A methionine, set in a loop directly after a glycine, is the most distinctive residue of the site considered here. The target is a blue (type 1) copper domain-containing protein from Bacteroidota, possibly one domain of it, and the binder is a 64-residue design with two helices. All structures and binding outcomes below are computed, and none has been measured.

Target sequence: MFVMKKNFYVVVLFISLATIASCSKKNTYSSSGGSNNPPAGSNAVTMSGMAFNPTNISVTVGTTVTWTNNDAMSHTVTSNDGTSFNSGTIAAGSTFSFKFMTAGTYAYHCTFHAGMTGTVVVTP

Starting binder: DEELLILLEILEYIAQYYADRAAAAAANGEADSPNGEFYREMIRILSRIYFFLKKYIIYKILND

Predicted starting complex, target first:
């Protein structure tokens, strides 16, 4: 009982310190771009910080794009047109892939979180 | 441990709380405000702790 309670308290304290340290370390970059974000123009998107990273990508027809959920909660990749793609629920740590066969601009969003949006531009 | 699994649920709950705050900020046009950026950064930090702990729990189960 005591040992288990102590371990739980230590982890809660660590989370609290991490929140304060995050505010203090703002000078390197608030965007945290170096650890989570794939390069621009890649076919990989990460879902981190309730955002698609990169928010906007460009690929050629025939490219498979893979979304990886690096957040502790679920997300979706849902096309705004309602028909082109819909991942359904992507659990924490899971992925969704879609192969784009038609040129166009595909805006999409997460259905769980307002403001979580992105685009895929597919060129010939 | 069952306590470690409970901690994963707490981390997920707290991360979802900050996701709700970030969505509210976006709805008010404040997604890029200092508060909006703080909420998203909290989600990133809590998510990194969540996955680290999950990996540790799996390692512990596999080596027990």
């Amino acid at each position: 009982m005591f040992v288990m309670k102590k371990n739980f308290y230590v982890v809660v304290l660590f989370i609290s310190l991490a929140t304060i340290a995050s505010c203090s370390k703002k000078n390197t970059y608030s965007s945290s771009g170096g650890s989570n974000n794939p390069p621009a123009g890649s076919n990989a998107v990460t879902m981190s910080g309730m955002a698609f990273n990169p928010t906007n990508i460009s690929v050629t027809v025939g490219t498979t794009v893979t979304w990886t959920n690096n957040d502790a909660m679920s997300h979706t990749v849902t096309s705004n047109d309602g028909t082109s793609f819909n991942s359904g629920t992507i659990a924490a740590g899971s992925t969704f892939s879609f192969k784009f066969m038609t040129a166009g601009t595909y805006a999409y969003h997460c259905t769980f979180h307002a403001g979580m949006t992105g685009t895929v531009v597919v060129t010939p | 441990d069952e306590e470690l699994l409970i901690l994963l649920e707490i981390l997920e709950y707290i991360a979802q709380y900050y996701a709700d705050r970030a969505a509210a900020a976006a709805a008010n046009g404040e997604a890029d405000s200092p508060n909006g950026e703080f909420y998203r950064e909290m989600i990133r930090i809590l998510s990194r702790i969540y996955f680290f702990l999950k990996k540790y729990i799996i390692y512990k189960i596999l080596n027990d």

Each step mutates the reference, the best design so far. Mutated positions always belong to the binder.

## Step 1

Leu4→Pro + Glu37→Ile replaces a helix 1 leucine with no steady target contact and a helix 2 glutamate that grazes target Lys26. Relative to the starting design, the pair is likely beneficial for binding, and it becomes the reference. Neither new residue holds a contact, but the binder shifts and its Phe38 meets target Ser22, so the benefit may be indirect.

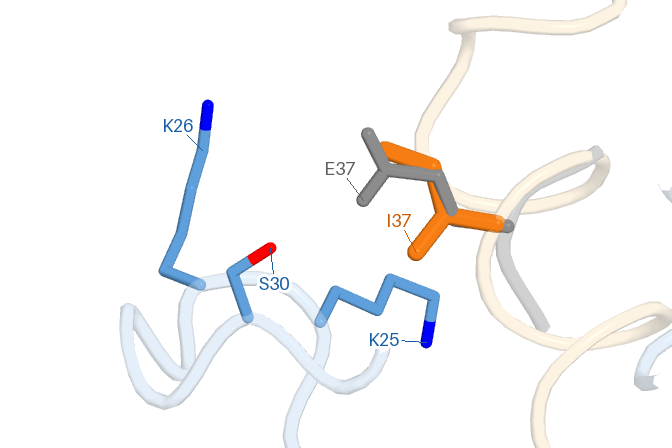
Glu37→Ile near target Lys25, Lys26 and Ser30, with the old side chain gray, the new one orange and target residues blue. In every panel, a dashed line is a polar contact in that particular model; only those that persist from model to model count as bonds in the text.

## Step 2

Glu3→Asn + Glu41→Asp alters glutamates that respectively rest against target Lys5 and brush Ser31. With these mutations, predicted affinity falls, and the reference stays. Asp41 reaches target Tyr29, but Asn3 has no partner, and binder Phe38 leaves target Ser22 and Cys23. Losing an acid beside a lysine may contribute.

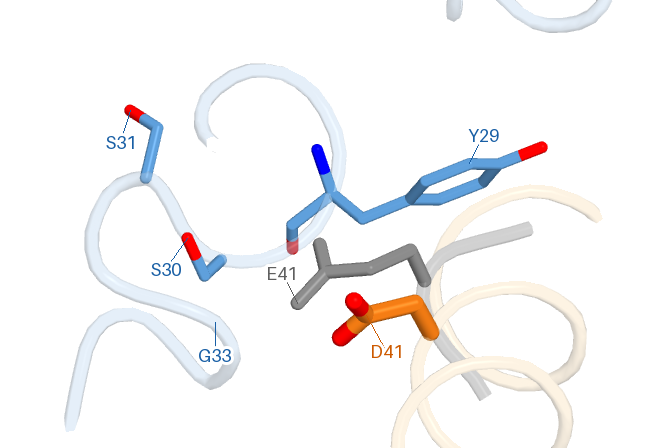
Glu41→Asp with target Tyr29, Ser30 and Ser31.

## Step 3

In Ile10→Val + Leu46→Phe, the isoleucine lightly touches target Phe8 and Val12, and the leucine Ile15. The modelled consequence is preserved binding, and the pair is not adopted. Neither replacement engages the target, and binder Phe38 loses target Cys23, suggesting that these contacts are peripheral.

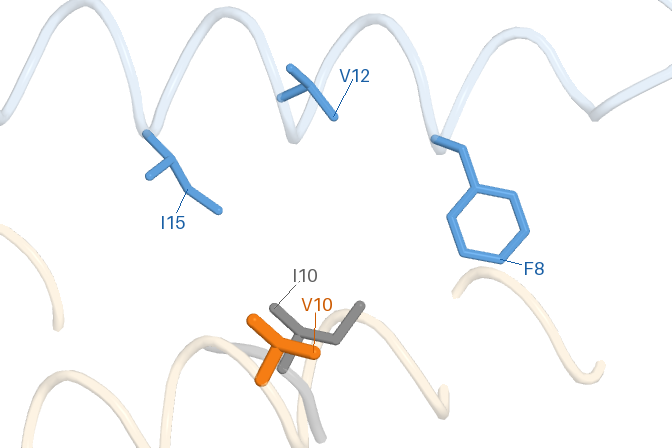
Ile10→Val with target Phe8, Val12 and Ile15.

## Step 4

Gln16→Met + Ile43→Val changes two central residues: Gln16 lies against target Met73, and Ile43 against Gly49, Met50, Asp71 and Met73. The pair is predicted to enhance affinity and enters the reference. Val43 keeps all those partners, while Met16 only skims Met73. Binder Arg40 moves from target Gly49 to Met50, as binder Ala23 and Phe38 lose target Ala114 and Ser22. A smaller branched side chain may seat better against the methionines, though neither mutation is tested alone.

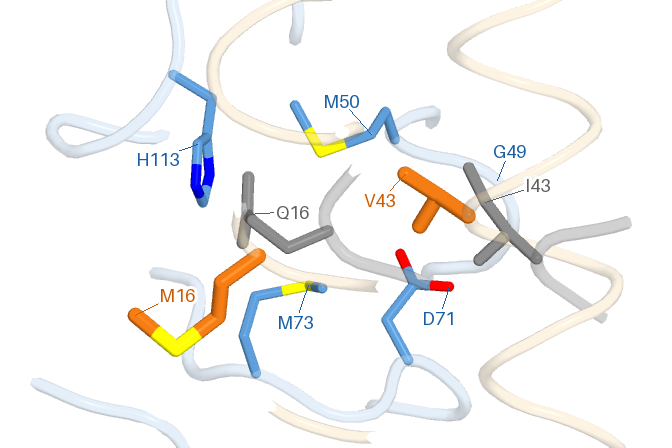
Gln16→Met + Ile43→Val with target Gly49, Met50, Asp71 and Met73.

## Step 5

Leu7→Ile + Ala31→Tyr involves helix 1 and loop residues without steady target contacts. If they were made, binding would probably be about the same, so the reference stands. Tyr31 reaches target Gly115, Ile7 grazes Phe8, and binder Ser47 gains a hydrogen bond to target Asp71. These additions bring no evident net benefit.

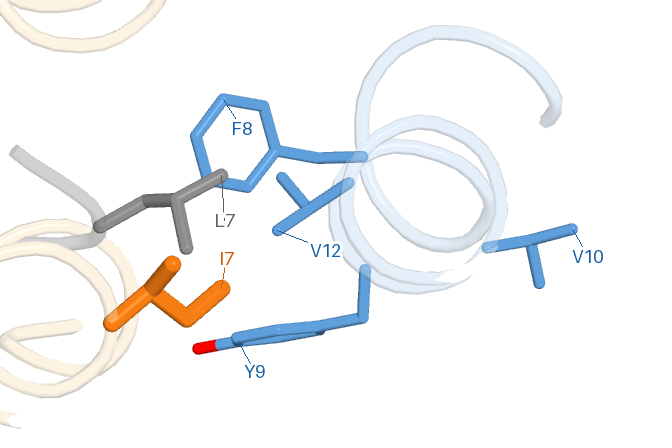
Leu7→Ile with target Phe8, Tyr9 and Val12.

## Step 6

Ala26→Ile + Arg40→Met replaces an alanine just touching target Ala114 and Gly115, and the arginine lying against Met50. The pair is likely highly detrimental to binding and is discarded. Ile26 meets Gly115, Met40 contacts Gly49 instead of Met50, and binder Ala23 loses target His113. Added bulk at position 26 may displace helix 1, but losing the arginine could matter as much.

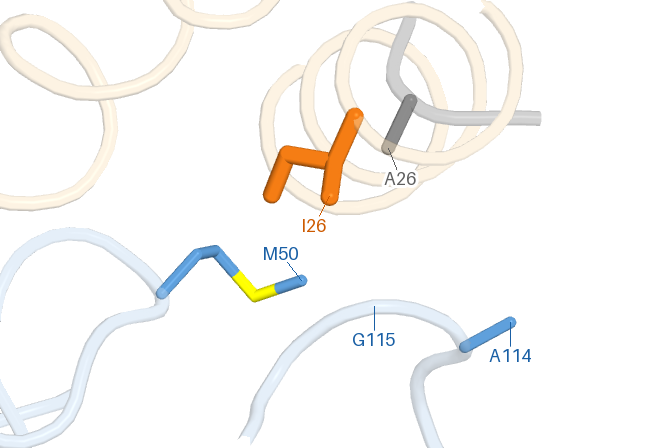
Ala26→Ile with target Met50, Ala114 and Gly115.

## Step 7

Leu7→Asp + Ala23→Asp + Ala26→Leu + Arg44→Gln spans both helices. Leu7 has no steady partner, Ala23 contacts target His113, Ala26 brushes Ala114 and Gly115, and Arg44 covers Gly49. Predicted affinity falls sharply, and the set is dropped. Gln44 keeps Gly49 and hydrogen-bonds to target Ser48, Leu26 meets Gly115, and Asp7 stays free. Asp23 only skims His113 and its neighbours, so a charge at this close approach is one plausible cause.

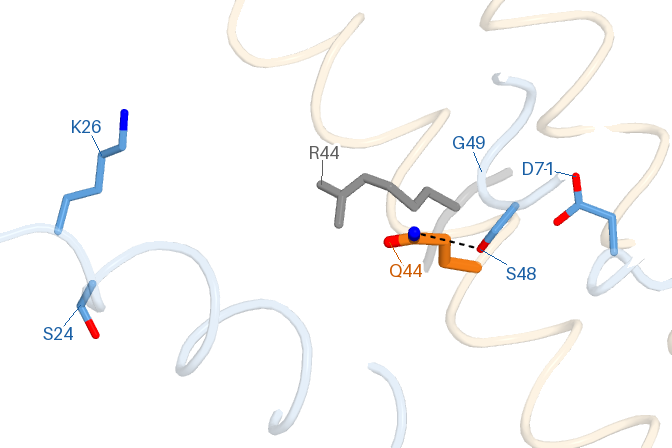
Arg44→Gln with target Ser48, Gly49 and Asp71.

## Step 8

Ala26→Phe + Arg44→Met again removes the alanine near target Ala114 and Gly115 and the arginine on Gly49. The computed consequence is weakened binding, leaving the reference unchanged. Phe26 lies against both Ala114 and Gly115, while Met44 only grazes Ser48, Gly49 and Asp71. Crowding by the ring, or loss of a positive charge near Asp71, may outweigh new contacts from binder Leu7 and Ile49 to target Phe8 and Ile15.

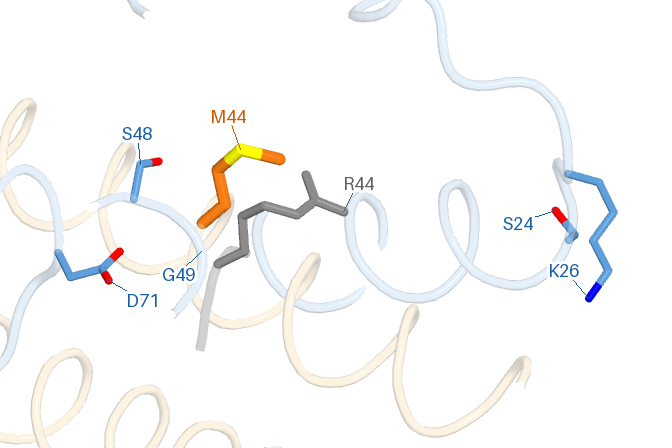
Arg44→Met with target Ser48, Gly49 and Asp71.

## Step 9

In Ala19→Gly + Tyr50→His, the alanine sits against target Met50 and Met73, and the tyrosine against Ala72. The pair is modelled as strongly affinity-reducing and is not kept. His50 retains Ala72, but Gly19 scarcely reaches Met50, and binder Arg40 and Phe51 lose target Met50 and Gly93. Glycine removes a well-placed methyl group and tends to destabilize helices, although the smaller ring at position 50 may also cost something.

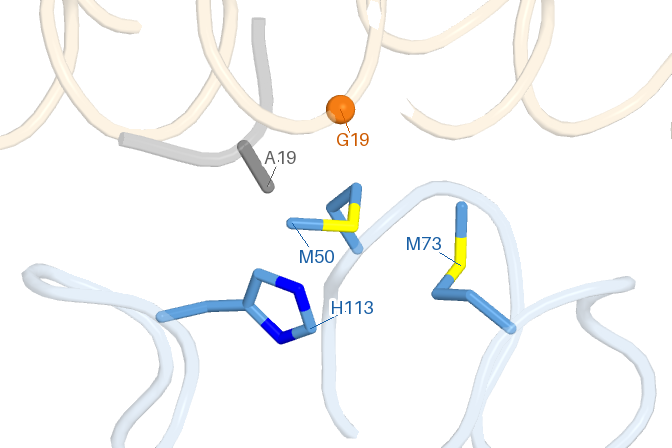
Ala19→Gly with target Met50, Met73 and His113.

## Step 10

Glu41→Tyr + Ser47→Tyr + Ile49→Glu + Phe51→Lys remodels helix 2. Glu41 and Ile49 lack steady contacts, Ser47 touches target Asp71 and hydrogen-bonds to the Ala72 backbone, and Phe51 covers Asn70, Asp71, Ala92 and Gly93. Binding would probably be severely compromised, and the reference stays. The binder cannot be placed reliably, so new contacts are unknown. Enlarging the serine and replacing the phenylalanine with a charged residue are plausible causes.

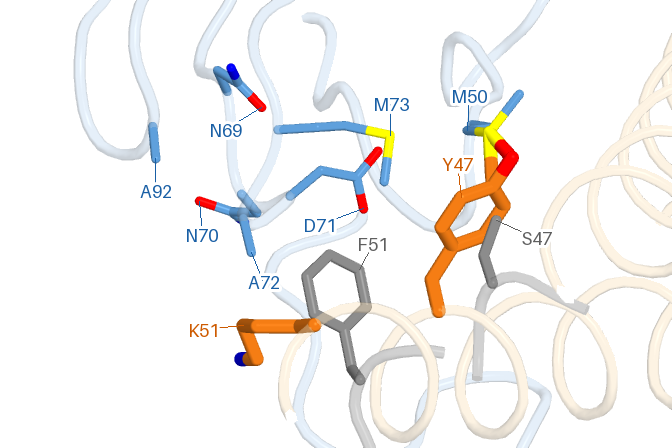
Ser47→Tyr + Phe51→Lys with target Asn70, Asp71, Ala72 and Ala92.

## Step 11

Leu7→Ile + Glu12→Arg + Ala31→Tyr + Phe52→Ser changes four residues, of which only Glu12 touches the target, lightly, at Ala72. The set is likely beneficial for binding and becomes the reference. Arg12 settles against Ala72 and Tyr31 against Gly115, while Ile7 and Ser52 make no steady contact. Since Ile7 and Tyr31 together were neutral in step 5, the gain may involve Arg12 or Ser52. Arginine offers longer reach and a charge that could suit the neighbouring target Asp71.

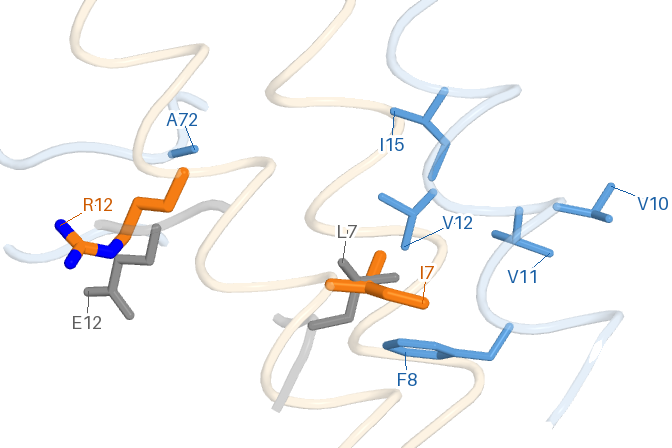
Leu7→Ile + Glu12→Arg with target Phe8, Val12, Ile15 and Ala72.

## Step 12

Tyr31→Met + Asp32→Thr alters the loop, where the tyrosine contacts target Gly115 and the aspartate has no partner. Predicted affinity holds, and the pair is not carried forward. Met31 keeps Gly115, suggesting that a ring is unnecessary, and Thr32 stays free. Binder Phe38 gains target Ser22 and Tyr29, while binder Arg44 loses target Gly49.

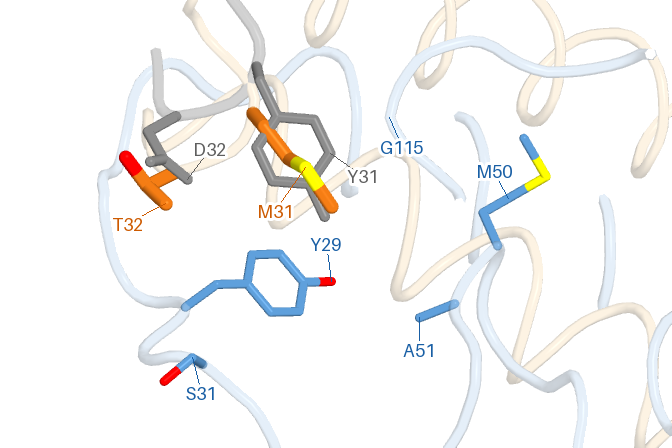
Tyr31→Met + Asp32→Thr with target Tyr29, Met50 and Gly115.

## Step 13

Ala26→Asn + Tyr50→Leu replaces residues resting on target Ala114 and Ala72, respectively. The expected consequence is greatly weakened binding, so the reference remains. Leu50 keeps Ala72, but Asn26 moves to Gly115, and binder Arg12, Ala23 and Tyr31 lose target Ala72, His113 and Gly115. Every larger residue tried at position 26 accompanies a decline, which suggests limited room, though each comes with other mutations.

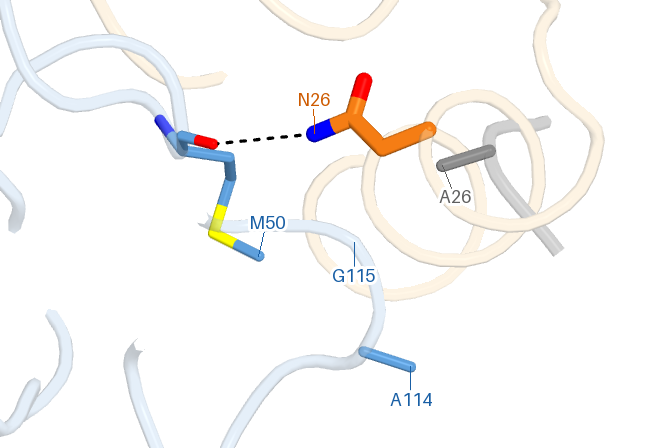
Ala26→Asn with target Met50, Ala114 and Gly115.

## Step 14

In Ile7→Arg + Ala27→Glu, the isoleucine has no steady contact and the alanine grazes target Ala114. The pair is computed to be affinity-neutral and is left out. Arg7 remains free, Glu27 leans on Ala114, and binder Tyr31 hydrogen-bonds to the target Met50 backbone. Both mutated positions appear to tolerate charge.

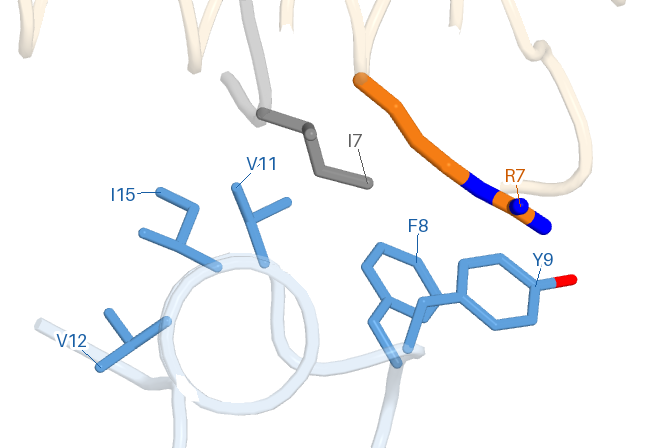
Ile7→Arg with target Phe8, Val11 and Val12.

## Step 15

Asp32→Pro + Ile37→Ala replaces the unengaged loop aspartate and an isoleucine that now lies against target Tyr29. Binding would probably be compromised, and the pair is not retained. Pro32 has no partner, Ala37 only brushes target Ser30, and binder Ala22 and Tyr31 lose target Met50 and Gly115. Either a stiffer loop or lost hydrophobic contact with Tyr29 could be responsible.

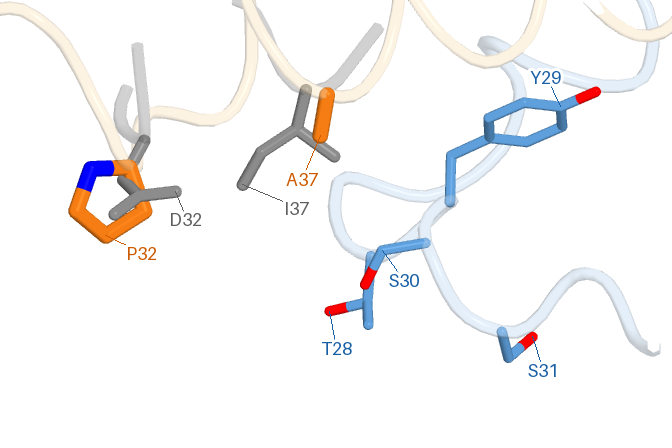
Asp32→Pro + Ile37→Ala with target Tyr29, Ser30 and Ser31.

## Step 16

Asp32→Asn + Ile45→Val changes two residues without steady target contacts. The pair is likely neutral for binding, and the reference stands. The binder shifts, but neither replacement finds a partner, consistent with both lying outside the interface.

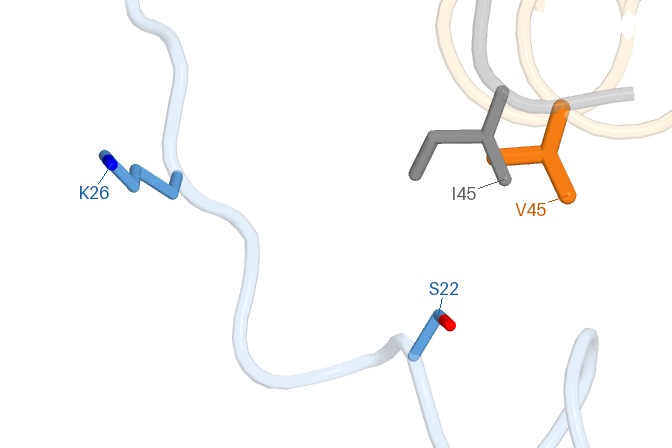
Ile45→Val with target Ser22 and Lys26.

## What the predictions favor

The best design is that of step 11, carrying Leu4→Pro + Leu7→Ile + Glu12→Arg + Gln16→Met + Ala31→Tyr + Glu37→Ile + Ile43→Val + Phe52→Ser. It is predicted to bind far better than the starting design, with a confidently modelled interface.

Final binder: DEEPLIILEILRYIAMYYADRAAAAAANGEYDSPNGIFYREMVRILSRIYFSLKKYIIYKILND

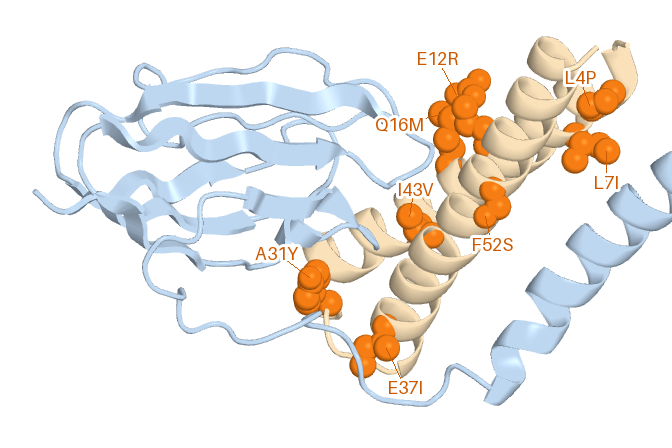
The final complex, with the target pale blue, the binder pale orange and side chains that differ from the start as orange spheres.

The predictions favor compact nonpolar side chains at the centre: binder Ala19, Ala22 and Val43 against target Met50, with Ala19, Val43 and Met16 also meeting Met73. Binder Ala23 and Ala26 suit the close approach to target His113 and Ala114. On helix 2, the favored design keeps Arg40 and Arg44 over target Met50 and Gly49, a small Ser47 bonded to the Ala72 backbone, Tyr50 on Ala72, and Phe51 across Asn70, Asp71, Ala92 and Gly93. At the edges, binder Arg12, Ile37 and a tyrosine or methionine at 31 reach target Ala72, Tyr29 and Gly115, respectively.

Although no mutation is tested alone, the predictions argue against glycine at binder position 19, charge at 23, larger residues at 26, replacing Arg40, Arg44 or Tyr50, and combining bulk at 47 with charge at 51. Additional contacts do not by themselves improve predicted binding.